# Shaping a minibinder for a NifU domain

The target is a *Desulfomicrobium* protein containing a NifU N-terminal domain, from the NIF iron–sulfur cluster assembly system: MSMTEEEFEILVFDPPHLGMPGRPSSCGRCENVEGFVEIFVTVEDGRIIDTGFLTNIPGDGLACASMCCEASVGLTLPEASALGEEACLDKLPSTARERMSRAGITELCLRAMEQALTGAAAGSS

The starting design is a 63-residue minibinder: MTFEELVELVREELKKDDPGDEAARELFIEENEPVIRQLFERYGHDPEKILRQMIEYYRNQRR

In silico complex, binder last:
């Protein structure tokens, strides 16, 4: 089920969702000793229509944030909030996932996304 | 254009957006240089896109 190391290198070089989306509804940001991840969501009618991320963590940070954003696009806020690590990262090679876990990058990305989704939900009504 | 030229464009646009706080602008550039570099490596042929993103990101941090 997971991508090859060569496919992973392509992902890192051209990660989907890099940058800010137009008119973000909310964002979340987390950091540790490796650096930071910031995730933005654009929400219309309770559904994520666009996502973006910025990070100063190269390689694994780019890939992890990109996959969390990719997994969330098109979902409702409750659906996206129900995603876990596996749903976001199951396509990544096990070696990359192990590195991300050890470095705390997985936790940064999941918490930044959770923060963005919580903010978007609080802003609705 | 070079990366260094792009960083100078970012600095000039931040100064137009927030003229009174040089320390905040310089700290933002210093802390986010890796972000600007990653954007430049991928979107350097469209520097206006990068500038818009950096200005919006600066504004987001300042509110």
């Amino acid at each position: 089920m997971s991508m090859t190391e060569e496919e992973f290198e392509i992902l890192v070089f051209d990660p989907p969702h890099l940058g800010m989306p137009g008119r973000p509804s909310s964002c979340g940001r987390c950091e540790n000793v490796e650096g930071f991840v910031e995730i933005f969501v654009t929400v219309e009618d309770g559904r994520i229509i666009d996502t973006g991320f910025l990070t100063n963590i190269p390689g694994d940070g780019l890939a992890c944030a990109s996959m969390c954003c990719e997994a969330s696009v098109g979902l409702t806020l409750p659906e996206a909030s129900a995603l876990g690590e596996e749903a976001c990262l199951d396509k990544l090679p096990s070696t990359a996932r192990e590195r991300m876990s050890r470095a705390g990058i997985t936790e940064l990305c999941l918490r930044a996304m959770e923060q963005a989704l919580t903010g978007a939900a609080a802003g609705s009504s | 254009m070079t990366f260094e030229e792009l960083v100078e464009l970012v600095r000039e646009e931040l100064k137009k957006d927030d003229p009174g706080d040089e320390a905040a602008r310089e700290l933002f550039i210093e802390e986010n240089e890796p972000v600007i570099r990653q954007l430049f490596e991928r979107y350097g042929h469209d520097p206006e896109k990068i500038l818009r993103q950096m200005i919006e990101y600066y504004r987001n941090q300042r509110r």

The site spans target strands (including F36, E38, F40 and L54), neighboring loops (P15, L18, G19, M20 and N56) and the helical residues F13 and L62. The binder meets it with its second and third helices.

Every structure and outcome here is computed, so the verdicts reflect predicted interface quality, not measured affinity. Each variant is made from the running best, initially the starting design, and compared with it.

## 1. What does N32T+Y43F+E56H do?

Binder N32 and Y43 graze target F36 and L18, respectively, while binder E56 rests on target M20. The combination is computed to be strongly unfavorable. No reliable pose emerges, and the three effects cannot be separated.

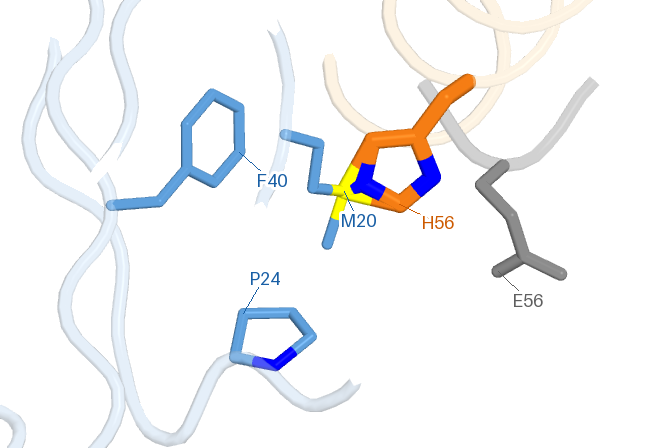
E56H near target M20, P24 and F40, with the old side chain gray, the new one orange and target residues blue. Throughout, dashed lines are the polar contacts of just the one model drawn; the text counts only contacts that most of the models share.

## 2. How does V35F fare?

Binder V35, in helix 2, sits against target F36, L54 and N56. Phenylalanine here is computed to be highly unfavorable. The binder has no dependable placement, perhaps because the ring needs more room than this patch offers.

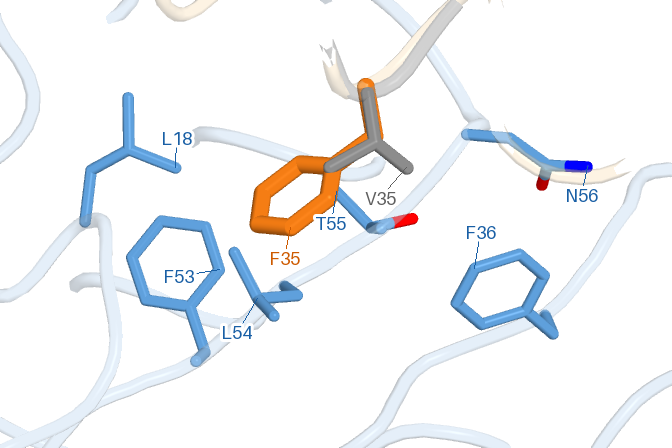
V35F laid onto the earlier pose, near target F36, L54 and N56.

## 3. What follows from L39Y?

Binder L39, a turn further along, contacts target L18. The substitution is computed to be strongly unfavorable. Tyrosine meets target L54 instead, while binder V35 loses target L54 and binder Q53 loses target G19. The larger side chain may disturb the surrounding fit.

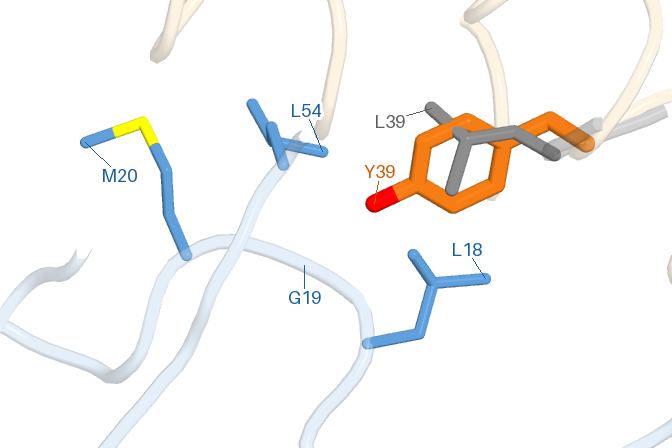
L39Y beside target L18, G19 and L54.

## 4. What happens with V35E?

This variant puts a charge where binder V35 meets target F36, L54 and N56. It is computed to be very unfavorable, with no convincing pose. Burying a carboxylate against largely nonpolar neighbors probably strips away its water without compensation.

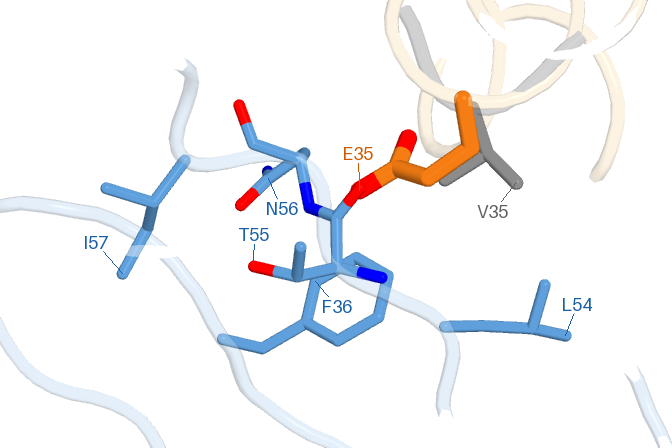
V35E laid onto the earlier pose, near target F36, L54 and N56.

## 5. How does L39I+R42T+Q61L compare?

Binder L39 contacts target L18, and binder Q61 brushes target R29. Binder R42 lies on target P15 and hydrogen-bonds to the backbone of target V12 and F13. Together, the substitutions are computed to be strongly unfavorable. The pose is too uncertain for contacts to explain why.

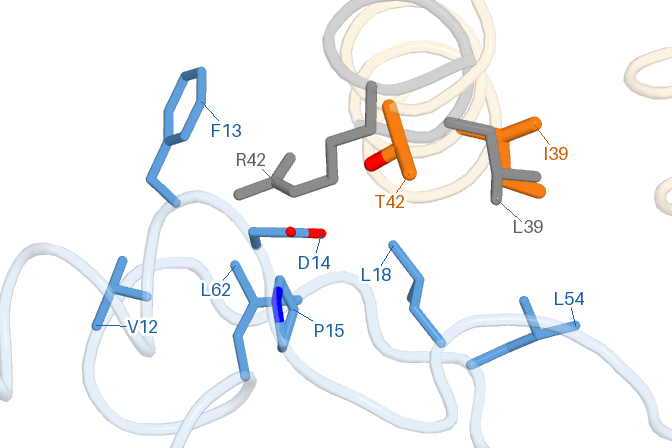
R42T and L39I laid onto the earlier pose, near target F13, P15 and L18.

## 6. What does Y43N change?

Binder Y43, in helix 2, only skims target L18. Asparagine is computed to be unfavorable. It makes no consistent target contact, and binder Q53 loses target G19, suggesting that the tyrosine ring helps seat the binder against this loop.

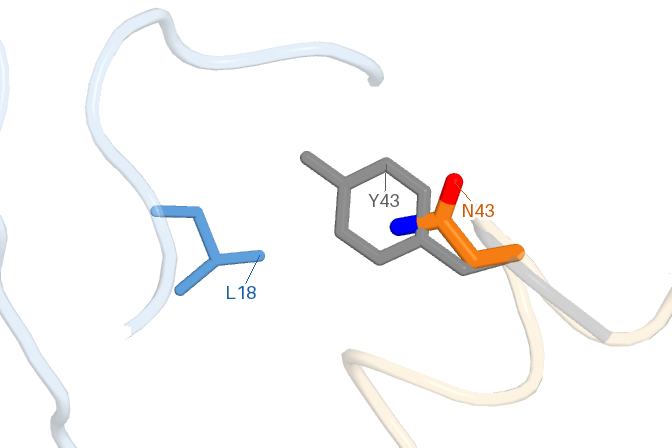
Y43N beside target L18.

## 7. What is the effect of Q53R?

Binder Q53, in helix 3, lies against target G19. This variant is computed to be highly unfavorable and cannot be placed reliably. A longer, positively charged side chain may fit poorly so near the loop backbone.

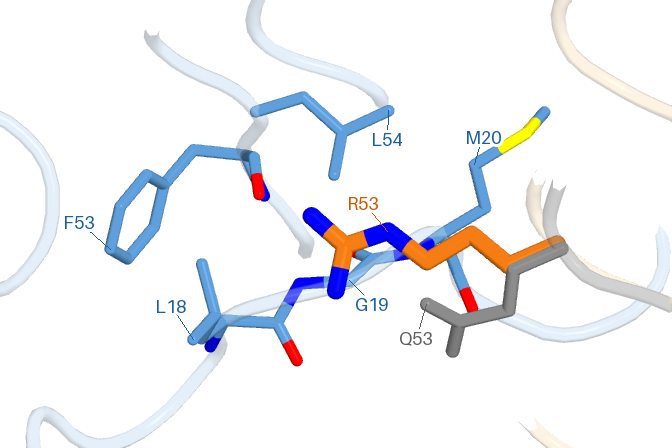
Q53R laid onto the earlier pose, near target L18, G19 and M20.

## 8. How does N60W fare?

Binder N60, in helix 3, hardly reaches target C27, E38 and F40. Tryptophan is computed to be favorable, and the variant becomes the running best. Its broad ring lies against target P24, S26, C27 and F40, probably covering surface that asparagine leaves exposed.

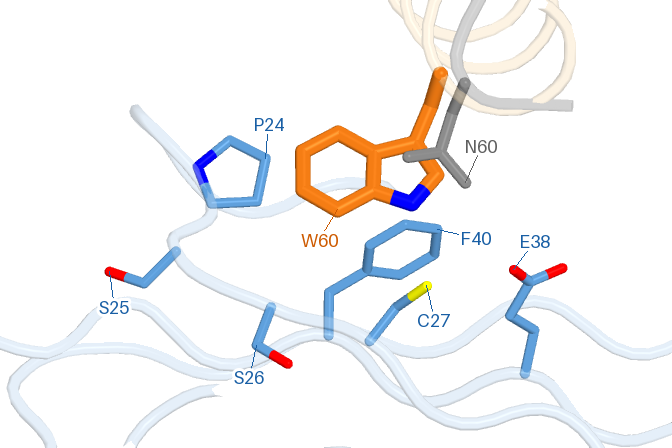
N60W among target P24, S26, C27 and F40.

## 9. What does V35I+R42W+Y43W do?

Binder V35 contacts target F36, L54 and N56; binder R42 meets target V12, F13 and P15; and binder Y43 now rests on target L18. The combination is computed to be strongly unfavorable.

Isoleucine loses target N56. Binder W42 keeps a backbone hydrogen bond to target V12 and meets target L18 and L62, while binder W43 retains target L18. Binder Q38 loses target L62. Crowding is plausible, but no single substitution can be blamed.

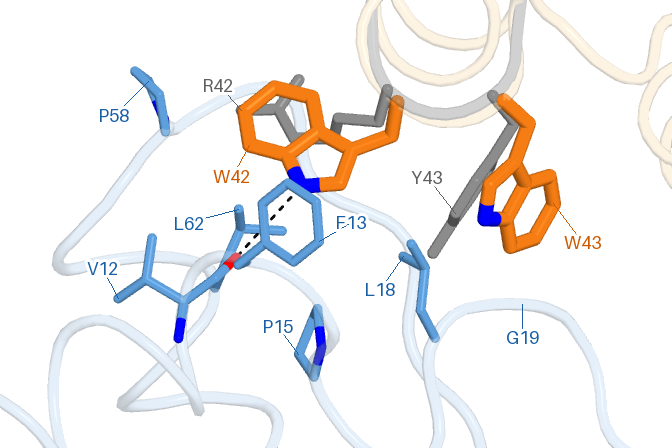
R42W and Y43W near target V12, L18 and L62, with the old binder laid onto the new pose.

## 10. What follows from Q53E?

Binder Q53 still contacts target G19. The similarly sized glutamate is computed to be roughly neutral, so the running best stands. It keeps target G19 and adds target M20, and binder M54 gains target L54, yet these extra contacts bring no clear benefit.

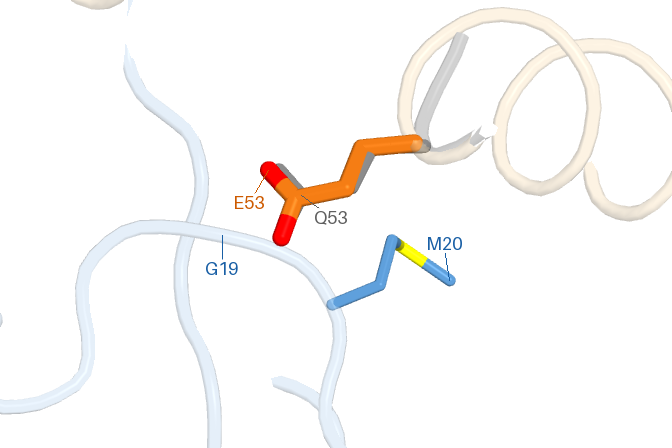
Q53E beside target G19 and M20.

## 11. What happens with V35W+Y43F+Y57F?

Binder V35 meets target F36, L54 and N56, and binder Y43 meets target L18. Binder Y57 nestles among target M20, E38, F40 and L54, hydrogen-bonding to target R29 and E38. The variant is computed to be very unfavorable, with no trustworthy pose. Bulk at binder position 35 or the missing tyrosine hydroxyls could each contribute.

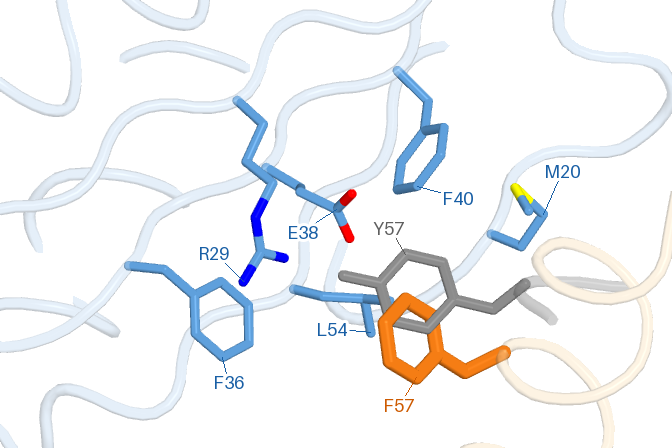
Y57F among target M20, R29, E38 and F40.

## 12. How does R42K+Q53E+E56A compare?

Binder R42 contacts target V12, F13 and P15, while binder Q53 and E56 contact target G19 and M20, respectively. The combination is computed to be favorable, and all three substitutions enter the running best.

Lysine lies along target D14, P15 and L18, forming a salt bridge with D14 and a hydrogen bond to the P15 backbone. Binder E53 keeps target G19 and hydrogen-bonds to the backbone of target M20, a residue that binder A56 only grazes. Binder Y43 gains a hydrogen bond to the target L18 backbone. Better anchoring of this loop may explain the gain, though no substitution earns individual credit.

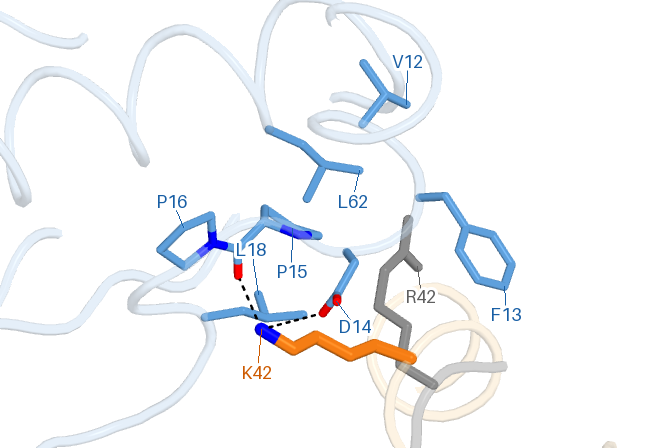
R42K near target D14, P15 and L18.

## 13. What does E41R change?

Binder E41, in helix 2, lightly brushes target F13. Reversing its charge is computed to be about neutral, and the substitution is not kept. Arginine settles against target F13, but this contact may be too peripheral to matter.

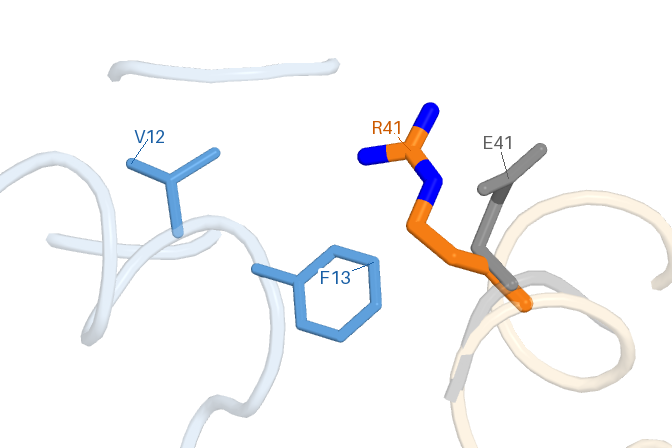
E41R beside target V12 and F13.

## 14. What is the effect of V35T?

Threonine swaps a methyl for a hydroxyl where binder V35 meets target F36, L54 and N56. The change is computed to be strongly unfavorable. Only target L54 remains in contact with it. Binder M54 also gains target L54, but binder E53 loses its hydrogen bond to target M20. With size nearly unchanged, polarity is the likely problem.

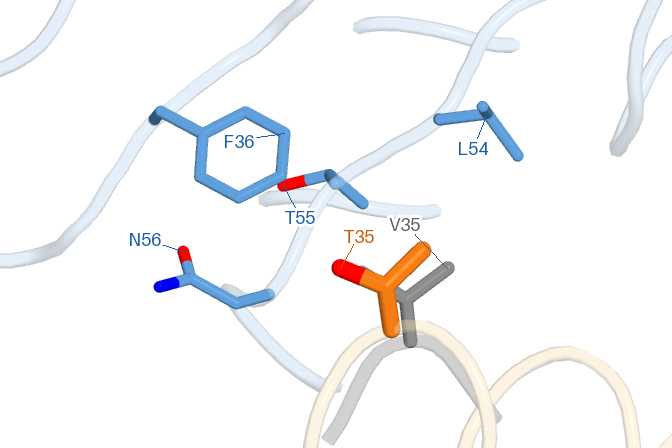
V35T among target F36, L54 and N56.

## 15. How does K42H fare?

Binder K42 engages target D14, P15 and L18. Histidine is computed to be highly unfavorable. It contacts target F13 and L18 and hydrogen-bonds to the F13 backbone, but the salt bridge disappears. Binder V35 loses target N56, and binder Y43 loses its hydrogen bond, although binder A56 gains target M20. Shorter and mostly uncharged, histidine probably cannot replace lysine's pairing with target D14.

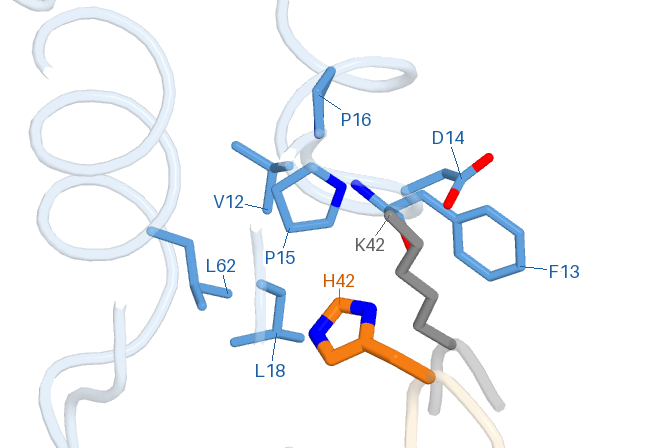
K42H near target F13, D14 and L18.

## 16. What happens with P34G?

Binder P34, in helix 2, rests against target N56. Glycine is computed to be favorable and joins the running best. It only skims target T55 and N56. Binder V35 trades target N56 for T55, and binder Y43 loses its hydrogen bond to target L18. Removing proline's rigid ring may let the helix settle differently, but the contacts do not clearly explain the gain.

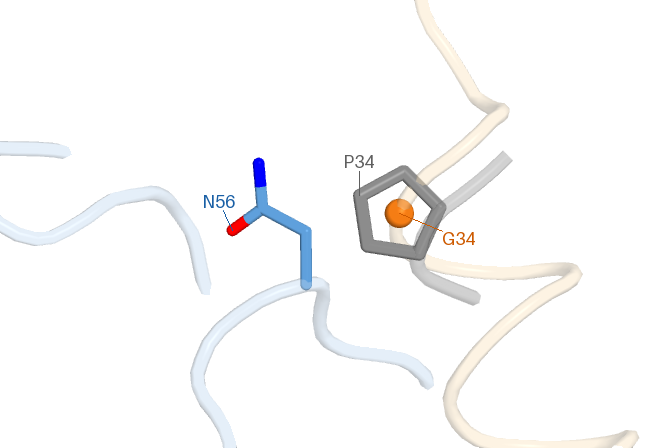
P34G beside target N56.

## What this target wants from a binder

The overall best carries P34G+R42K+Q53E+E56A+N60W and is computed to be far more favorable than the start, with a confidently predicted interface.

Its sequence is: MTFEELVELVREELKKDDPGDEAARELFIEENEGVIRQLFEKYGHDPEKILREMIAYYRWQRR

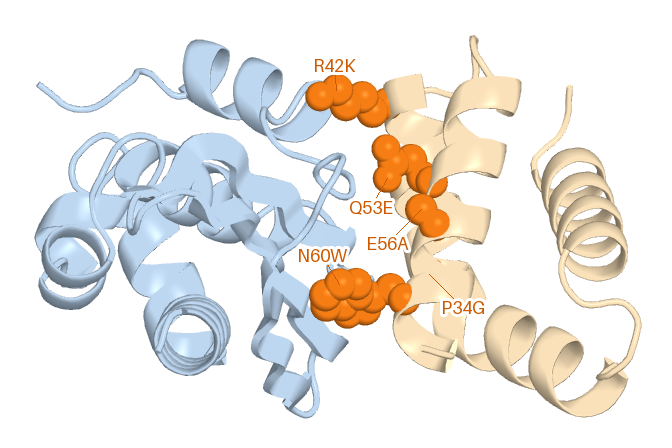
The final complex, with the target pale blue, the binder pale orange and side chains that differ from the start as orange spheres.

On binder helix 2, the predictions favor a small nonpolar valine at 35 against target F36, L54 and T55, leucine at 39 against target L18 and L54, and tyrosine at 43 over target L18. They favor a long, positive lysine at 42 beside target D14, and glycine over proline at 34. Binder Q38, never varied, contacts target N56, P58 and L62.

On binder helix 3, they favor a large aromatic at 60, covering target M20, P24, S26, C27 and F40. Position 53 accepts glutamine or glutamate beside target G19. Binder Y57 combines ring packing with hydrogen bonds to target R29 and E38, although no variant tests it alone.

In the binder, the predictions argue against aromatic bulk or polarity at 35, tyrosine at 39, histidine at 42, asparagine at 43 and arginine at 53.